Binder design against a PepSY family protein

A phenylalanine flanked by prolines marks the binding site on this target, the peptidase propeptide and YPEB domain-containing protein from Actinomycetes. The starting design, an 86-residue minibinder, surrounds it with hydrophobic side chains and threads its own first strand between two target strands. All structures and binding effects here come from computation, not experiment.

Target sequence, possibly one domain: MGCLWWWVWAESAEEIVLACAEVEVVTTPETVERAETWALEEVHLDAPHPNPLSDFRAQRDAQRGQPGFGVLAGRDRVYVRRQEDGDETVYLMEFGPDGRRLRQVEVGPDGGAVKTTEEDWPFNPPFDLYDPQYASMEIDSTDFEDAWHRARPESQG

Starting binder: MRVPVKPDRIKRLIQRAVEARTLKIPDRWINDEGHSILLFYLIDDDGNILRLEFDEEEKTAEVFNEDGELVAIVDRSGNNLGPPNQ

The two are predicted to dock like this:
Amino acid sequence: MGCLWWWVWAESAEEIVLACAEVEVVTTPETVERAETWALEEVHLDAPHPNPLSDFRAQRDAQRGQPGFGVLAGRDRVYVRRQEDGDETVYLMEFGPDGRRLRQVEVGPDGGAVKTTEEDWPFNPPFDLYDPQYASMEIDSTDFEDAWHRARPESQG
Amino acid sequence: MRVPVKPDRIKRLIQRAVEARTLKIPDRWINDEGHSILLFYLIDDDGNILRLEFDEEEKTAEVFNEDGELVAIVDRSGNNLGPPNQ
Repeated sequence: MGCLWWWVWAESAEEIVLACAEVEVVTTPETVERAETWALEEVHLDAPHPNPLSDFRAQRDAQRGQPGFGVLAGRDRVYVRRQEDGDETVYLMEFGPDGRRLRQVEVGPDGGAVKTTEEDWPFNPPFDLYDPQYASMEIDSTDFEDAWHRARPESQG
Repeated sequence: MRVPVKPDRIKRLIQRAVEARTLKIPDRWINDEGHSILLFYLIDDDGNILRLEFDEEEKTAEVFNEDGELVAIVDRSGNNLGPPNQ
């Protein structure tokens, strides 16, 4: 699938992100200037359905109906504990205000722990902290820092 | 006001794969330019397989669909680096 871009009319970039899941508001000045030449389709955020944003809005609407939507967004630091079903390994993660993962601790079932930073990860897309699933995973910074200091760096194998 | 907006689907698929730990053990090779290439697979919401070839020197990944067609080039944050279609 190629990327189709739109000019979206709205009160703010934040309004767009609150209304639509899985879209990016382009802020790079050079790219915005070039976009003036691309004859992009224009869409009002409040346009009647169906419109190009309809599926993105539906996805966000579903999230908004759940407890915890947006609770972690906009904070200076967020700490999360996550464990997938069937995985005995526990993951502790630190996020900045934009949802970028800053530090991680991986704790095995025997208590052995490995810590990593962005240098260790091939990919580090920001997490969507508006997503309600993360609200129940929040932990205190003290819990994270205790695990971080006990953990061994991965790159020093 | 108006701002350019684009879909962010591939970024979200990569983020979910990071979260699910499906990127832990990649295959790897050295390309003709001497760059280390890491191979990752993603599964989209329809169950289709996407293949990511991450170039450790460039810090970018080419994304291929099941037909082997290049559908995106992304950076480490999952941002699509290509121009808009059409």

Mutations are always in the binder. Each mutant is compared with the parent sequence, the best design so far, and is discarded unless it scores higher.

We begin with V3L and Q86N. Binder V3, in the first strand, touches target V25, while the terminal Q86 has no stable partner. The mutant scores above the starting design and becomes the parent sequence. L3 additionally reaches target A13 and I16, and N86 meets target L4, W5 and L40, hydrogen-bonding to the W5 backbone. Fuller hydrophobic packing or an anchored tail could be responsible.

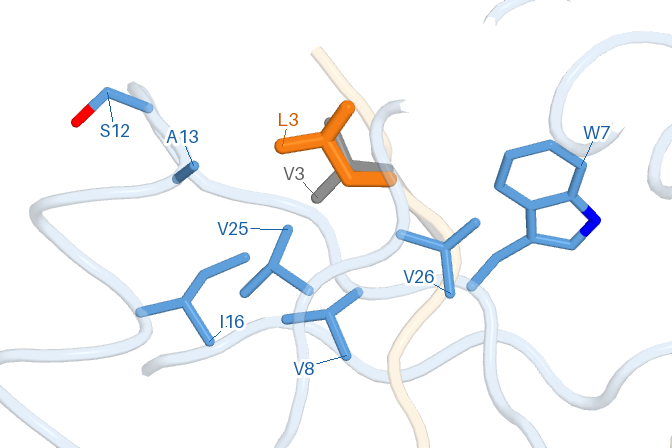
V3L near target A13, I16 and V25, with the old side chain gray, the new one orange and the target blue. Only one of the repeated predictions is pictured each time, with dashes for its possible hydrogen bonds; only those that persist from model to model count as bonds in the text.

V5M comes paired with V18M. The strand's V5 nestles against target V8, I16, V23 and V25, and helical V18 only grazes the loop around target F123. Computed binding goes down sharply. M5 reaches target L53 and F56 but leaves V25, while M18 rests on target F123 and P125. The longer chains may crowd the interface.

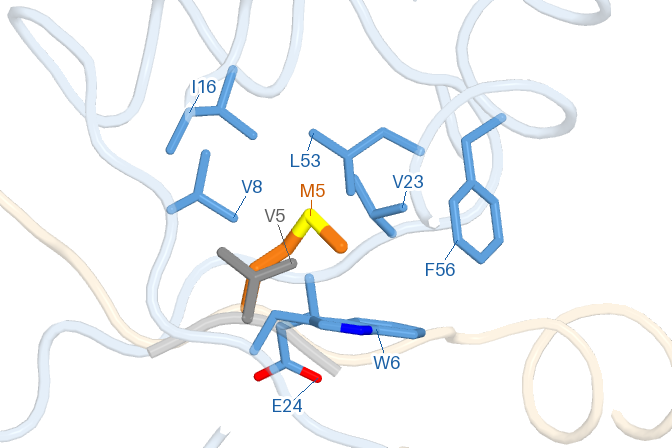
V5M among target V8, I16, V23, L53 and F56.

P4F replaces a strand proline lying against target W5, W7, V26, V32 and A35. This scores below the parent sequence. The ring adds target T31, W38 and L40, but neighboring binder residues lose contacts, suggesting that its bulk shifts the strand.

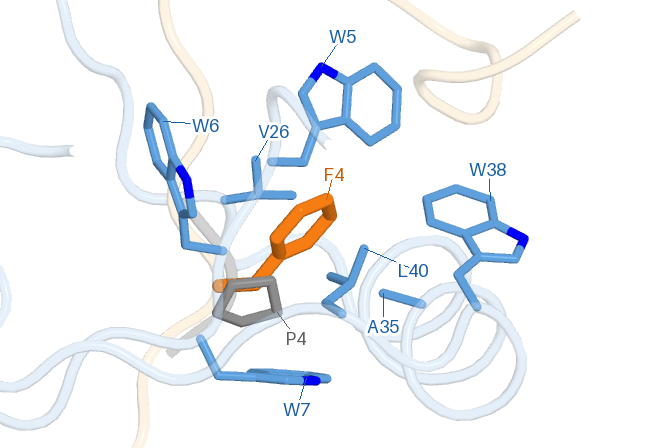
P4F beside target W5, W7, W38 and L40.

Q15N and F40Y alter a helix residue touching target P125 and F127 and a sheet residue touching target P122 and F123. The pair scores far below the parent sequence. Both keep their partners, so these contacts leave the drop unexplained, though burying a tyrosine hydroxyl could be costly.

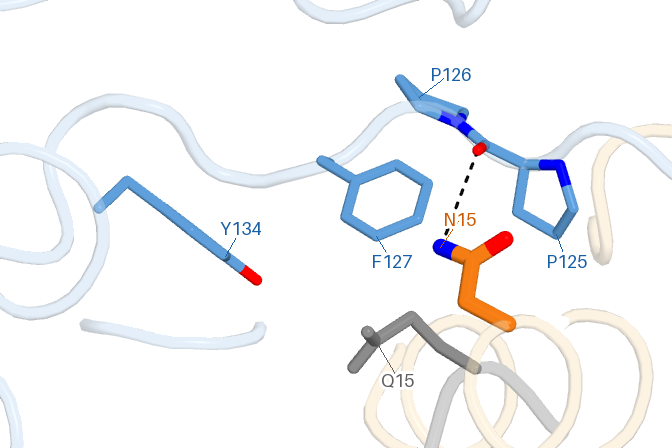
Q15N near target P125 and F127.

R21N changes a loop arginine that leans on target Y91 and hydrogen-bonds to Q104, close to the like-charged R101. Computed binding holds level. Asparagine hydrogen-bonds to Y91 instead and removes the repulsion, so gains and losses may cancel.

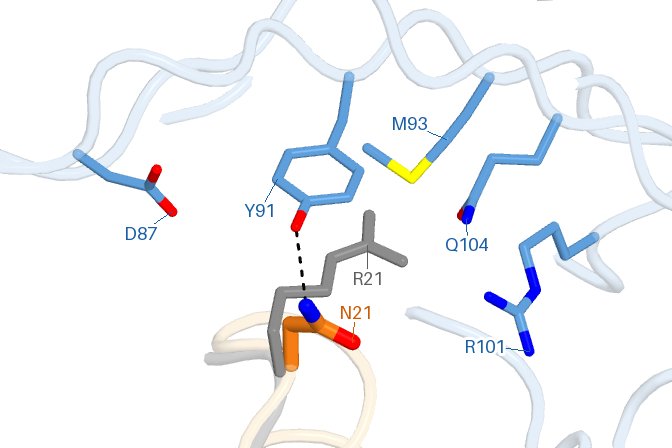
R21N with target Y91, R101 and Q104.

F54Y and P84Y are tried together. The sheet's F54 contacts target P122 and F123, and the tail's P84 sits against target W5, W38 and L40. Computed binding goes down. Y54 keeps its partners, but Y84 touches only target C3. Leaving that hydrophobic patch is a plausible cause, although the added hydroxyl at 54 may contribute.

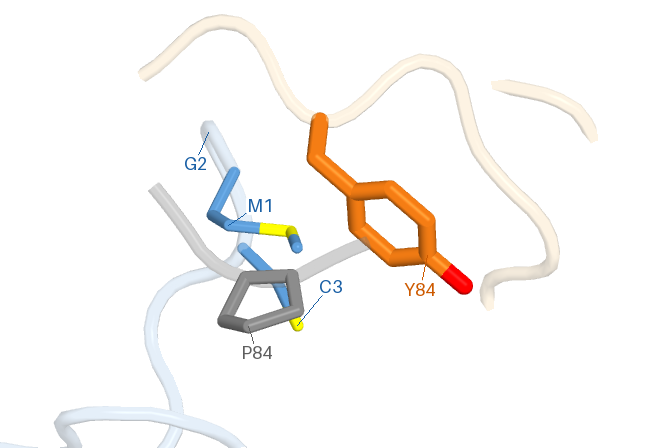
P84Y near target M1, G2 and C3, with the old binder overlaid on the new pose.

In the helix, I14W and Q15E replace residues facing target F123 and P125, and P125 and F127, respectively. The mutant scores below the parent sequence. W14 keeps its partners, while E15 leaves P125 and hydrogen-bonds to target Y134 and the D128 backbone. The salt bridge from binder R16 to target E22 disappears, perhaps because the helix shifts.

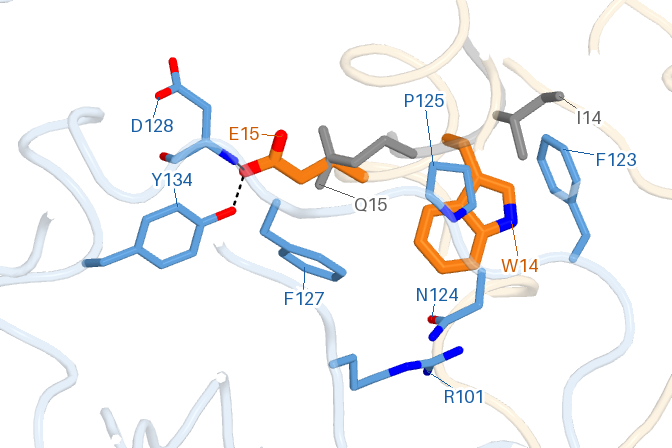
I14W and Q15E beside target F123, P125, F127, D128 and Y134.

D8L changes the end of the first strand, where aspartate touches target E22 and V23 and pairs with the E22 backbone. Down goes computed binding, by a large margin. Leucine keeps these contacts and adds target E24, so local contacts offer little explanation. A greasy side chain may suit this acidic edge poorly.

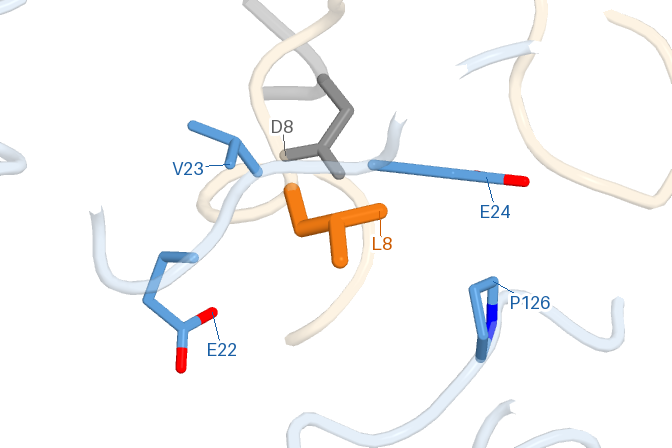
D8L alongside target E22, V23 and E24.

R2A trims a strand arginine that lies across target W7 and W9 and forms salt bridges with E36 and E42. It scores far below the parent sequence, and the complex can no longer be placed reliably. Alanine presumably cannot replace a long chain that covers aromatic rings and delivers a positive charge to the glutamates.

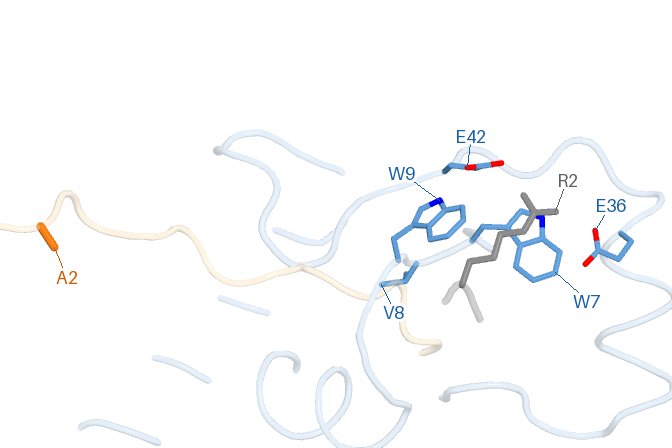
R2A overlaid on the parent sequence's pose, with target W7, W9, E36 and E42.

E19P accompanies L70Y. Helical E19 forms a salt bridge with target R82, hydrogen-bonds to Y134 and touches F127, whereas the loop's L70 merely brushes target M1. Computed binding goes down steeply. P19 loses those interactions and Y70 finds no lasting partner. Proline, lacking a backbone NH, may also distort the helix.

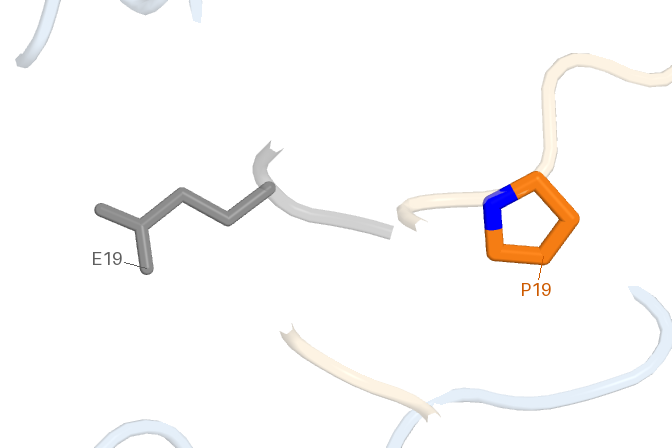
E19P with the old binder overlaid on the new pose and no target residue near enough to draw.

E19Q revisits that salt-bridging glutamate, along with N79D in a loop that skims target E24. This combination scores far below the parent sequence. Q19 retains the hydrogen bond to target Y134 but not the salt bridge, and D79 brings negative charge close to target E24. Either electrostatic change could hurt.

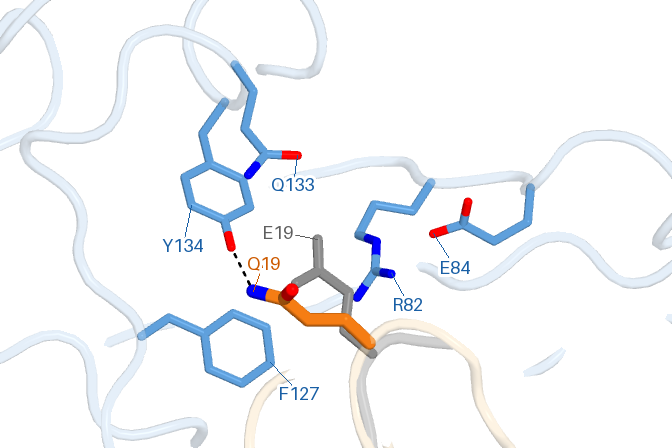
E19Q facing target R82, F127 and Y134.

D8E lengthens the aspartate beside target E22 and V23, while L52Y replaces a sheet leucine touching target F123. There is a large fall in computed binding. E8 approaches the like-charged target E24, and Y52 loses steady contact with the target. Repulsion and a disturbed pocket around F123 are both candidates.

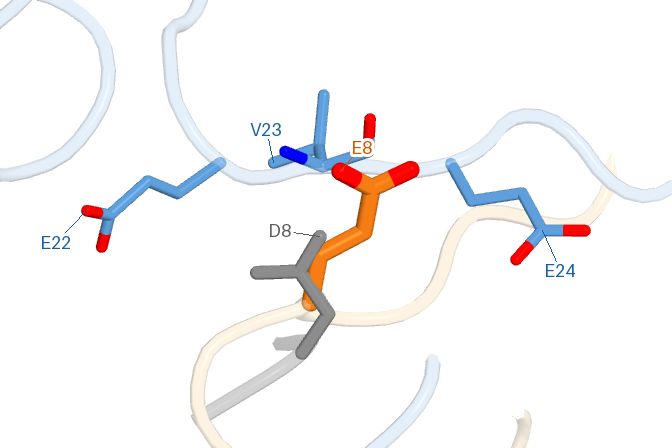
D8E next to target E22, V23 and E24.

R2S and R21Q replace the arginine spanning the target's tryptophans and glutamates and the one beside target Y91. The mutant scores far below the parent sequence, with no dependable binding arrangement. Position 2 is the likelier cause, since alanine there had the same effect and position 21 tolerated asparagine.

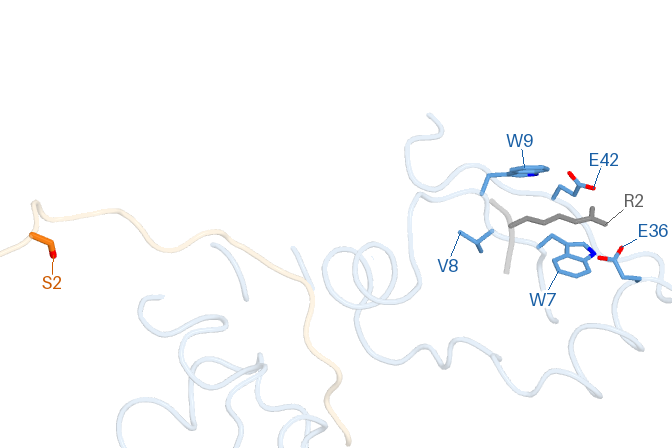
R2S overlaid on the parent sequence's pose, near target W7, W9, E36 and E42.

N86W enlarges the terminal asparagine that touches target L4, W5 and L40. Computed binding goes down. Those contacts and the hydrogen bond to W5 give way to a backbone bond with target C3, suggesting that tryptophan does not fit where asparagine did.

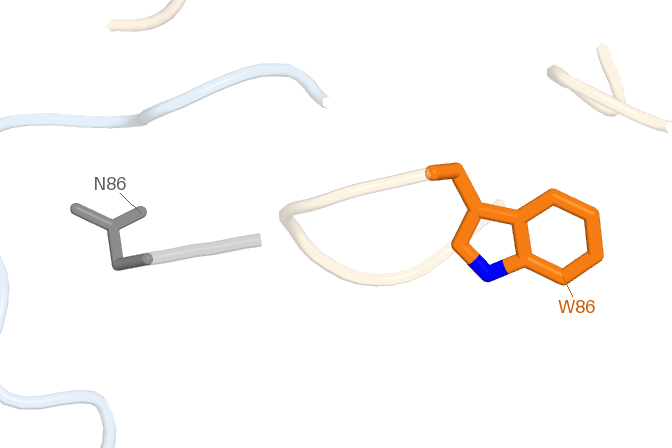
N86W with the old binder overlaid on the new pose and no target residue within drawing range.

R2L swaps the salt-bridging arginine for leucine, and A72K changes a strand residue with only a glancing contact to target M1. Together they score far below the parent sequence. L2 still covers target W7 and W9 but forms no salt bridges, and K72 has no stable partner. Hydrophobic contact alone appears insufficient at position 2, though K72 may share the blame.

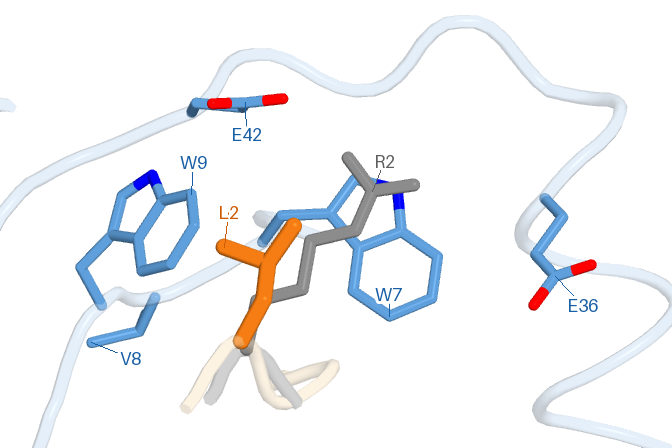
L2, introduced by R2L, with target W7, W9, E36 and E42.

P7H replaces a first-strand proline touching target C3, W6 and F56. Computed binding goes up, and this mutant becomes the parent sequence. H7 stays against W6 and F56, pairs its backbone with target L4, and hydrogen-bonds to the target E22 backbone. Unlike proline, histidine has a backbone NH, which probably helps extend the strand pairing.

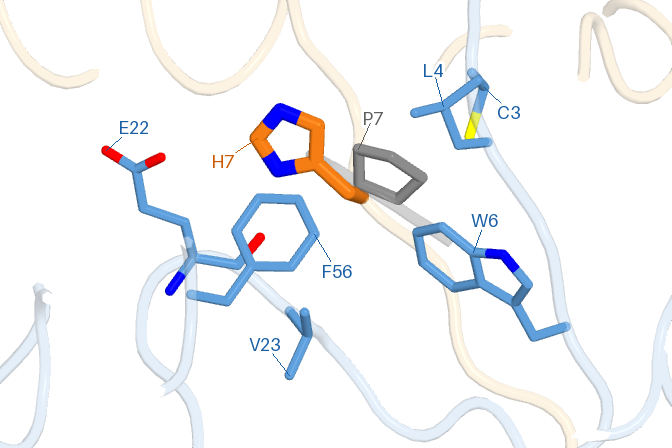
P7H among target L4, W6, E22 and F56.

N80S shortens a loop residue resting on target C3. It scores about even with the parent sequence. Serine scarcely reaches C3, so that contact probably contributes little.

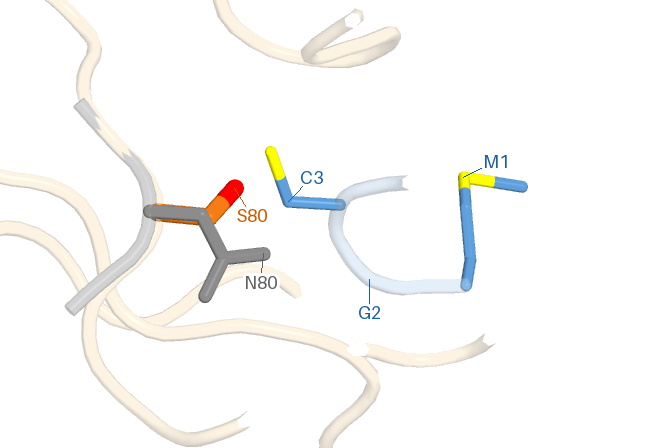
N80S near target M1, G2 and C3.

V71M is combined with R76K. The strand's V71 touches target M1, and the loop's R76 hydrogen-bonds to the backbone of target E118, W121, P122 and N124. Computed binding is essentially unchanged. M71 drifts from M1, while K76 keeps most of the hydrogen bonds, suggesting that lysine can serve a similar role.

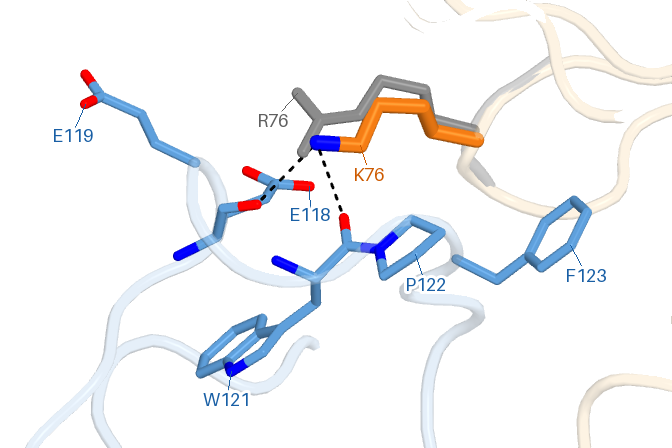
R76K beside target E118, W121 and P122.

The best design carries V3L, P7H and Q86N. It scores far above the starting design, with a confidently predicted interface.

Final binder: MRLPVKHDRIKRLIQRAVEARTLKIPDRWINDEGHSILLFYLIDDDGNILRLEFDEEEKTAEVFNEDGELVAIVDRSGNNLGPPNN

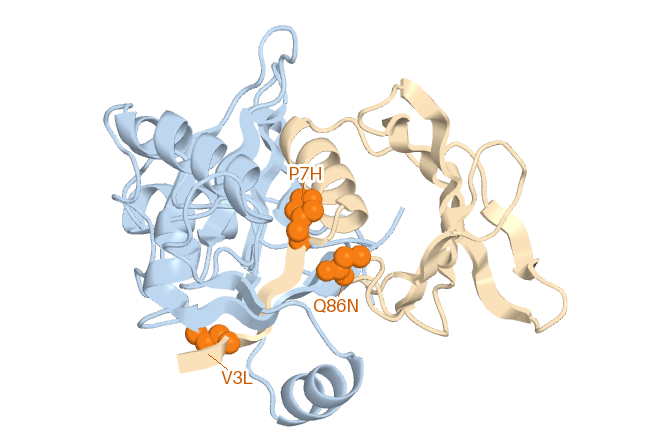
The final complex, with the target pale blue, the binder pale orange and the changed side chains as orange spheres.

Against this target, the predictions favor a binder strand that pairs along its length with the target's backbone. They favor arginine at binder position 2, covering target W7 and W9 and reaching E36 and E42, and histidine over proline at 7. Leucine at 3 and asparagine at 86 are favored as a pair. The compact P4 and D8 are worth keeping, as, less certainly, are V5 and P84.

Around target F123, the predictions support retaining the binder's hydrophobic I14, F40, L52 and F54, with Q15 and E19 along the helix, although these were changed only in double mutants. Positions 21 and 80 accept smaller polar residues, and 76 accepts lysine. Avoid bulky aromatics at 4 and 86, and be wary of tyrosines around target F123 or added negative charge near target E24. Extra contacts alone do not ensure better computed binding.